# Mutations in a helical minibinder against a bacterial MGMT family protein

The target, a bacterial MGMT family protein: MSEKIAKKRPSKIAERGLSAKRGSPPESDSLYKRIYATVKKIPRGKVASYGQVARVAGLERHARMVGYALHALNEEDVERVPWQRVINAQGYISIRSNPMAAKIQRKLLEHEGIEFDHRDKVDFKKFGWKK

The starting design, a 94-residue minibinder: DSMASLVKMARSLKDMVKAFIEIAMDEAKTFPKYAADFKAYAKEFRKLHSQLEKLLDEKDDISKDEFESKHTDLLKKSINEFRIVLEKIKEASQ

Backbone model:
Amino acid sequence: MSEKIAKKRPSKIAERGLSAKRGSPPESDSLYKRIYATVKKIPRGKVASYGQVARVAGLERHARMVGYALHALNEEDVERVPWQRVINAQGYISIRSNPMAAKIQRKLLEHEGIEFDHRDKVDFKKFGWKK
Amino acid sequence: DSMASLVKMARSLKDMVKAFIEIAMDEAKTFPKYAADFKAYAKEFRKLHSQLEKLLDEKDDISKDEFESKHTDLLKKSINEFRIVLEKIKEASQ
């Protein structure tokens, strides 16, 4: 198992200045807020899939929106939302994360007591959010 | 933000700073030409981590406003240091 050196998820931390006055659409599009509220409910030491978060948030036909919402977190909000607890349905950290962001996510999950097997996979039976 | 919420955020920031300590030390091994830089970044992250630990240890001894002020200061410092390390990794990877 080797982790590649690559850009950290720069949009989460380095993209702060790209937002003019607001990091997300006006209140008429509260989809991101619904997603963040849902992700905040995932307990420490548990994980959820993107599809699971979308379903719980009432957005089951829009699972890609979960990824976009987490990508849109600015540096000041990244500590408010436990974005690391969202992985793909197969139990892997998403391939859309650049390798550095994936490395950070793995270390955060390991600090929470989550185990990755020899294929770098998380067992949803053991660590999956029960929603 | 409630005090409980602020404590959760500070704990989250502490975990992220710890992850960056480990990443900086890994990058020092990956890029020997930049090892001194990455070790210096790890040292700065260890200082921030210790300050976050102290803040969390104080949570019952200081006001919510004082906790929030210290947390905001540490968040700003941490974000700046995250950016510096990420830019160095990009440079080293060229």

The target site was mostly helical. It included an acidic stretch (Glu75, Glu76 and Glu79) beside Arg80, and a hydrophobic patch (Met100, Ile104 and Leu108) bordered by Lys103, Lys107 and His111. The binder faced it mainly with its first and third helices. All structures and effects described here are unverified predictions from a structural model, not measurements.

## Round 1

Asparagine in place of Leu86, in the binder's third helix, was predicted to diminish binding, and the starting design was retained. The leucine had only grazed target Met100. The variant could not be placed reliably on the target, so its contacts offered no explanation.

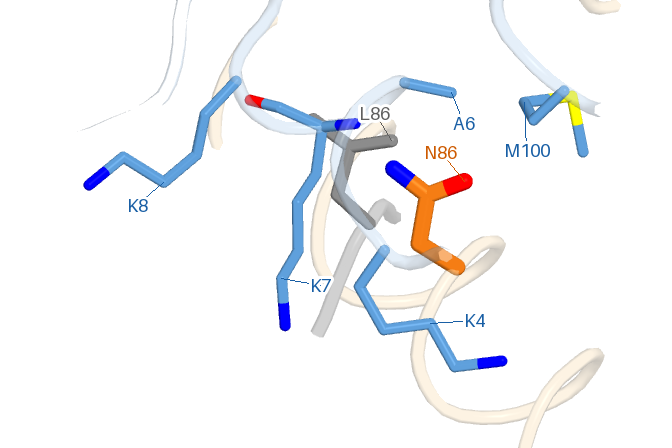
Asparagine (orange) in place of Leu86 (gray), with target residues including Lys7, Lys8 and Met100 in blue. Each close-up shows one of several predicted models, with close polar atoms joined by dashes; the discussion ignores those that don't recur across predictions.

## Round 2

Arginine in place of Leu75, in the third helix, was far superior by the score and became the running best. Both side chains lay against target Glu79, and binder Met16 gained a contact with target Ile104. A positive charge probably suited this acidic stretch better than a hydrocarbon did.

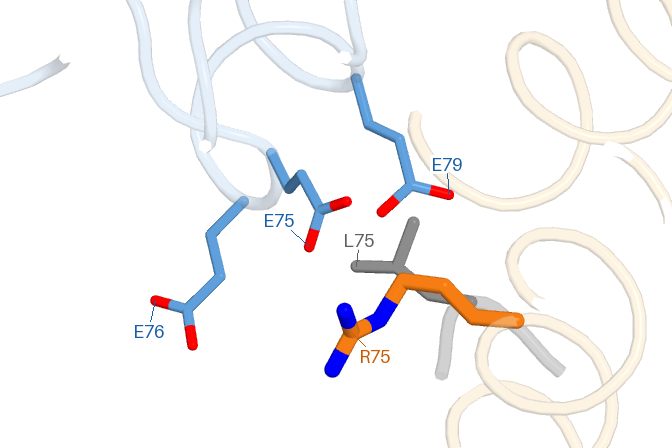
Arginine in place of Leu75, with target Glu75, Glu76 and Glu79.

## Round 3

With threonine in place of Ser12, in the first helix, the design was inferior by the score and was dropped. Either residue touched target Glu79, but binder Met16 lost target Ile104. The extra methyl group may have disturbed how the helix sat.

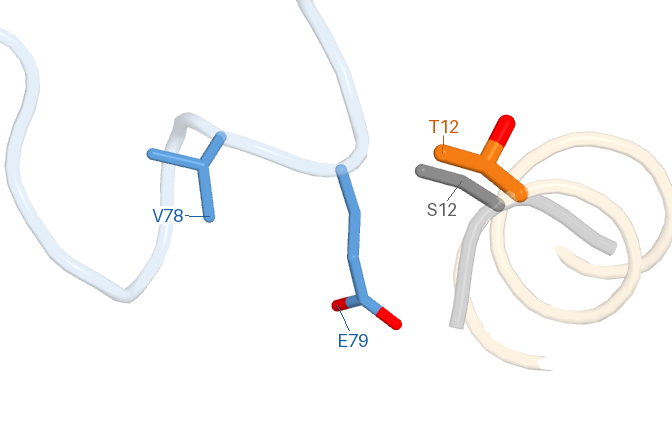
Threonine in place of Ser12, with target Val78 and Glu79.

## Round 4

Leucine in place of Lys90, late in the third helix, was predicted to diminish binding sharply, so lysine stayed. Neither residue touched the target consistently, leaving the loss unexplained by contacts.

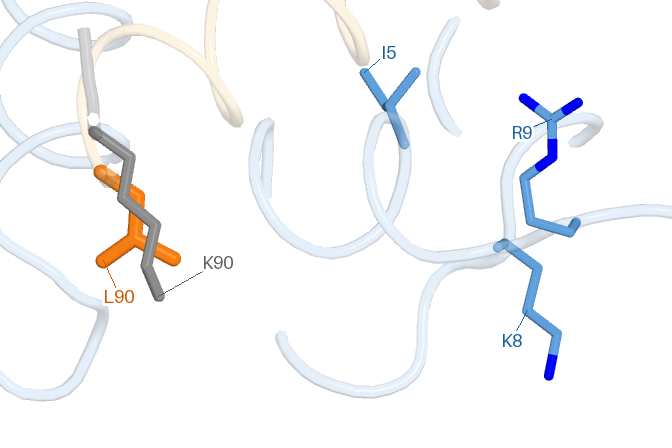
Leucine in place of Lys90, with target Ile5, Lys8 and Arg9.

## Round 5

Asparagine in place of Leu86, now tried alongside binder Arg75, was predicted to boost binding and was carried forward. Both residues rested against target Met100, and the binder shifted on the target. The contrast with round 1 suggested that this mutation's value depended on the arginine.

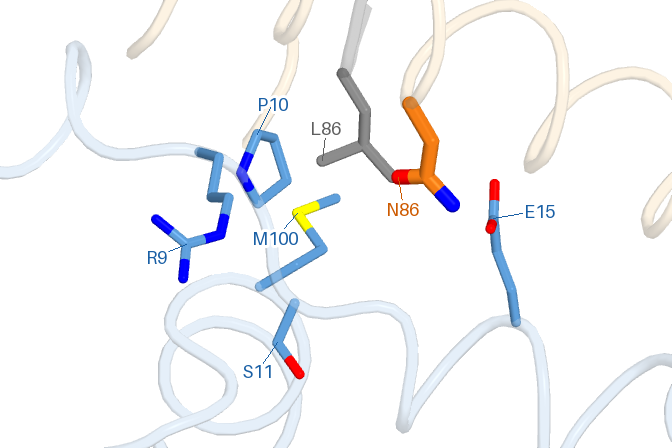
Asparagine in place of Leu86, with target residues including Arg9, Pro10 and Met100.

## Round 6

Threonine in place of Lys18 (first helix) and alanine in place of Ile79 (third helix) together left the score about level, and neither was kept. Position 18 lost target His111, and position 79 now only brushed target Glu75. The binder moved, and its Arg75 lost a salt bridge to target Glu79. The contacts did not show why these losses were tolerated.

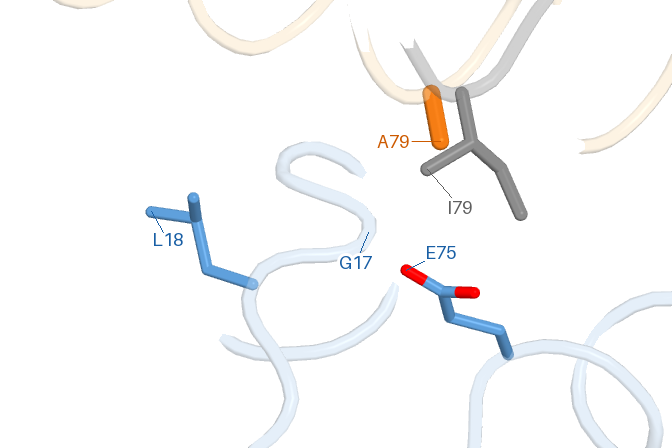
Alanine in place of Ile79, with target Gly17, Leu18 and Glu75.

## Round 7

Tryptophan in place of Asp1, at the binder's amino terminus, was far inferior by the score and was discarded. A salt bridge with target Arg80 gave way to simple packing, and the binder repositioned. A new hydrogen bond from binder Ser12 to the backbone of target Glu79 apparently could not make up for the charge pair.

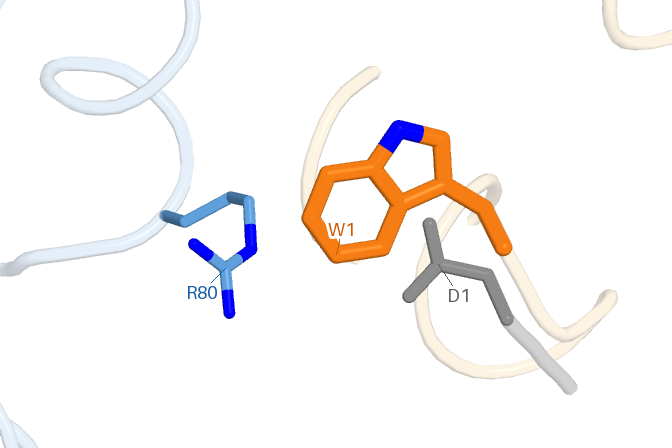
Tryptophan in place of Asp1, with target Arg80.

## Round 8

Valine in place of Ile23 (first helix), combined with alanine in place of His71 (third helix), was predicted to diminish binding greatly, and the pair was rejected. The shorter valine kept target Lys103, Ile104 and Lys107 but missed Met100, while alanine gave up the hydrogen bond to target Glu79. As the binder shifted, its Met9 and Met16 also lost contacts, and its Ala19 traded target Lys107 for Ile104. Neither mutation could be blamed alone.

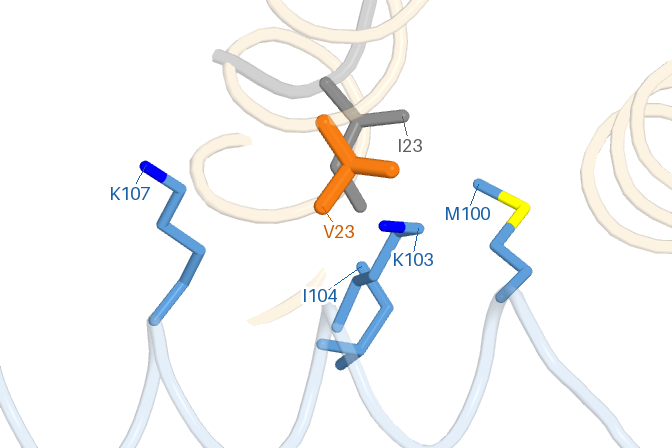
Valine in place of Ile23, with target Met100, Lys103, Ile104 and Lys107.

## Round 9

Methionine in place of Ile23 was inferior by the score, so isoleucine remained. Methionine reached target Met100 and Ile104 but not Lys103 or Lys107, and other first-helix contacts rearranged as the binder moved. Branched isoleucine probably fitted among these four residues better than a flexible chain.

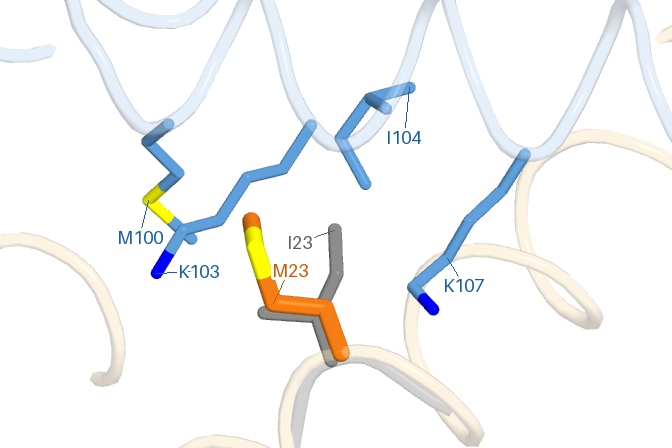
Methionine in place of Ile23, with target Met100, Lys103, Ile104 and Lys107.

## Round 10

Glutamate in place of Ser93, at the end of the third helix, left predicted binding essentially unchanged and was not adopted. The binder's placement changed, but neither residue made a lasting target contact.

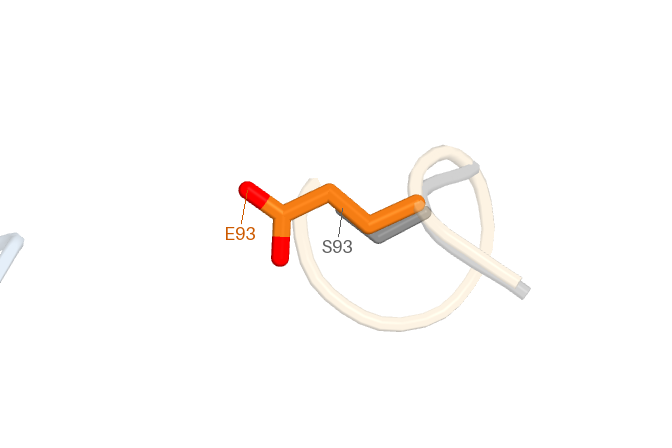
Glutamate in place of Ser93, with the old binder laid onto the new pose and no target residue near enough to draw.

## Round 11

Tyrosine in place of Arg75 was predicted to diminish binding markedly, and arginine was retained. In a shifted pose, the tyrosine lay against target Glu75 and Glu79 and hydrogen-bonded to the Glu75 backbone, but the Glu79 salt bridge and Glu76 contact were gone. Binder Phe82 gained contacts while Met16 and Ile79 each lost one. With round 2, this suggested that position 75 needed charge more than bulk.

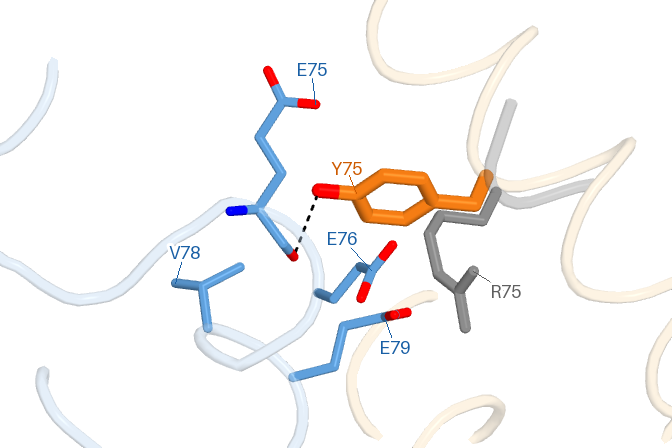
Tyrosine in place of Arg75, with target Glu75, Glu76, Val78 and Glu79.

## Round 12

Lysine in place of Thr30 (first helix) and histidine in place of Ile79 gave a design that was superior by the score, and both entered the running best. Histidine kept the contact with target Glu75, perhaps as a more suitable polar neighbor. Lysine came close to target Lys103, a like-charge pairing unlikely to help in itself. The binder also shifted, bringing its Leu13 onto target Glu79 and its Arg75 onto target Glu75, while its Met16 left target Ile104. The two mutations' effects could not be separated.

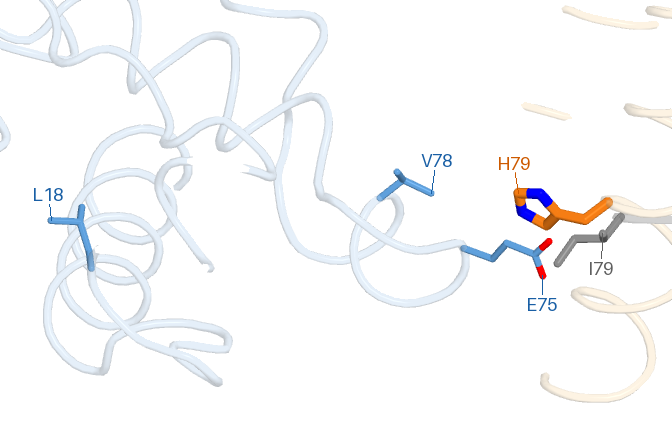
Histidine in place of Ile79, with target Leu18, Glu75 and Val78.

## Round 13

Isoleucine in place of Met9, in the first helix, proved inferior by the score and was set aside. Methionine had spanned target Glu76, Glu79 and Arg80, whereas isoleucine reached only Arg80. Binder Arg75 also switched its salt bridge from target Glu79 to Glu75 and lost packing. Methionine's length therefore seemed useful.

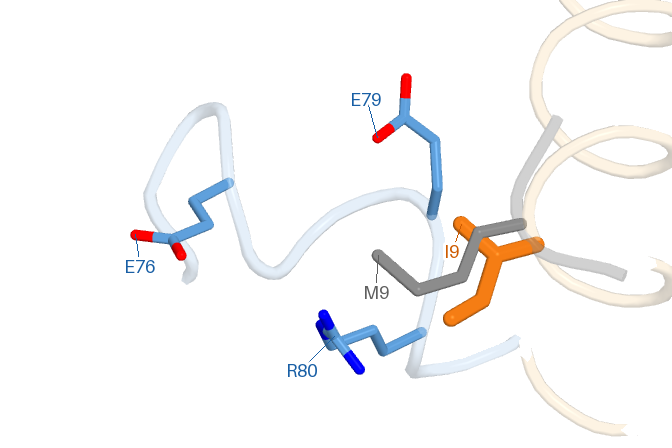
Isoleucine in place of Met9, with target Glu76, Glu79 and Arg80.

## Round 14

Aspartate in place of Asn86 made no clear difference to the score, and asparagine stayed. The two similarly shaped residues both touched target Met100. Elsewhere, binder Asp15 exchanged a salt bridge with target Arg44 for contacts with target Leu108 and His111.

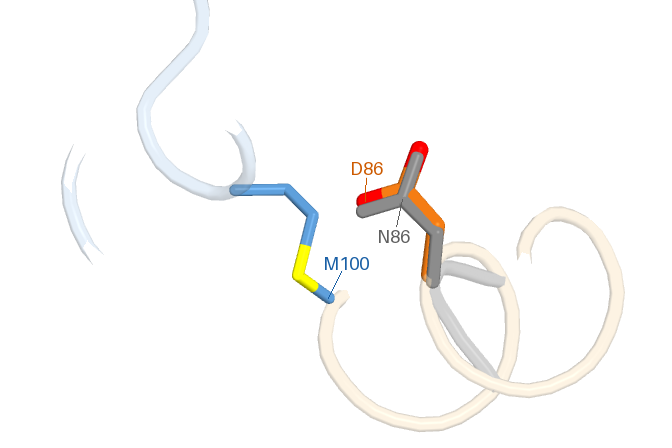
Aspartate in place of Asn86, with target Met100 and the old binder laid onto the new pose.

## Round 15

With arginine in place of His79, predicted binding held steady and the running best was unchanged. Both residues lay against target Glu75. Arginine formed no salt bridge, which may be why its charge added nothing.

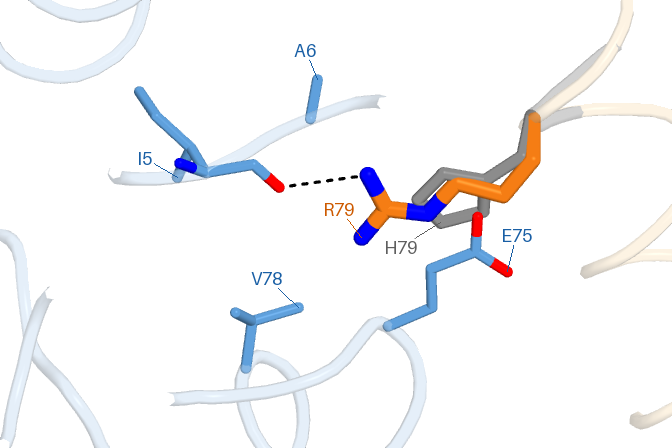
Arginine in place of His79, with target Ile5, Ala6, Glu75 and Val78 and the old binder laid onto the new pose.

## Round 16

Alanine in place of Phe20, in the first helix, was predicted to boost binding and was kept. The ring had pressed against target Met100 and Ile104, while alanine scarcely reached Met100. However, binder Met16 gained target Ile104 and Leu108, and binder Glu27 settled against target Lys103. Removing bulk may have let these neighbors fit better, outweighing the lost contacts of binder Asp15 and Lys18 with target Arg44 and His111, respectively.

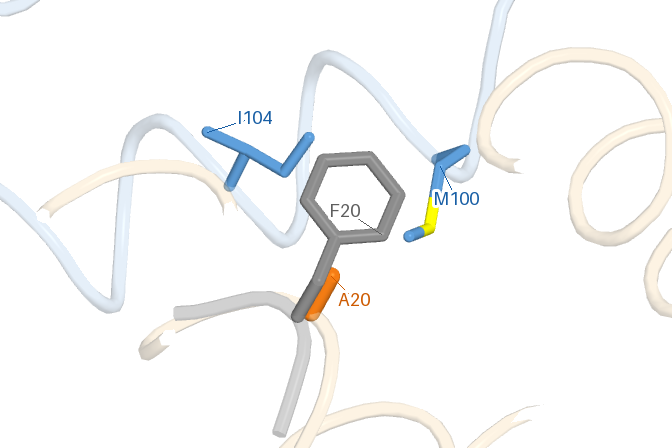
Alanine in place of Phe20, with target Met100 and Ile104.

## The overall best design

The best design came from round 16: DSMASLVKMARSLKDMVKAAIEIAMDEAKKFPKYAADFKAYAKEFRKLHSQLEKLLDEKDDISKDEFESKHTDLRKKSHNEFRIVNEKIKEASQ

It carried Ala20, Lys30, Arg75, His79 and Asn86, and was far superior to the start by the score.

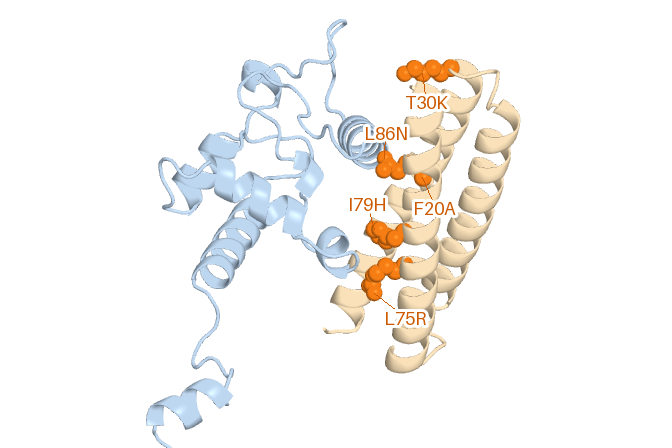
The whole final complex, with the target in pale blue, the binder in pale orange and the side chains that differ from the start as orange spheres.

## What the predictions favored

At the target's acidic stretch, the predictions favored a binder with positively charged arginine at 75, long methionine at 9 and small serine at 12. Binder His71 hydrogen-bonded to target Glu79, and an aspartate at position 1 paired with target Arg80.

At the hydrophobic patch, they favored isoleucine at 23 and a small residue at 20, with binder Met16, Phe82 and Ile89 adding nonpolar contacts. Binder Asp26 and Glu27 paired with the target's bordering lysines. Once Arg75 was present, asparagine or aspartate suited position 86. Lysine was preferred at 90, where it ultimately hydrogen-bonded to the backbone of target Ser97.

The predictions argued against large uncharged residues at binder positions 1, 75 and 90, beta-branched residues at 9 and 12, methionine at 23, and trimming Ile23 and His71 together.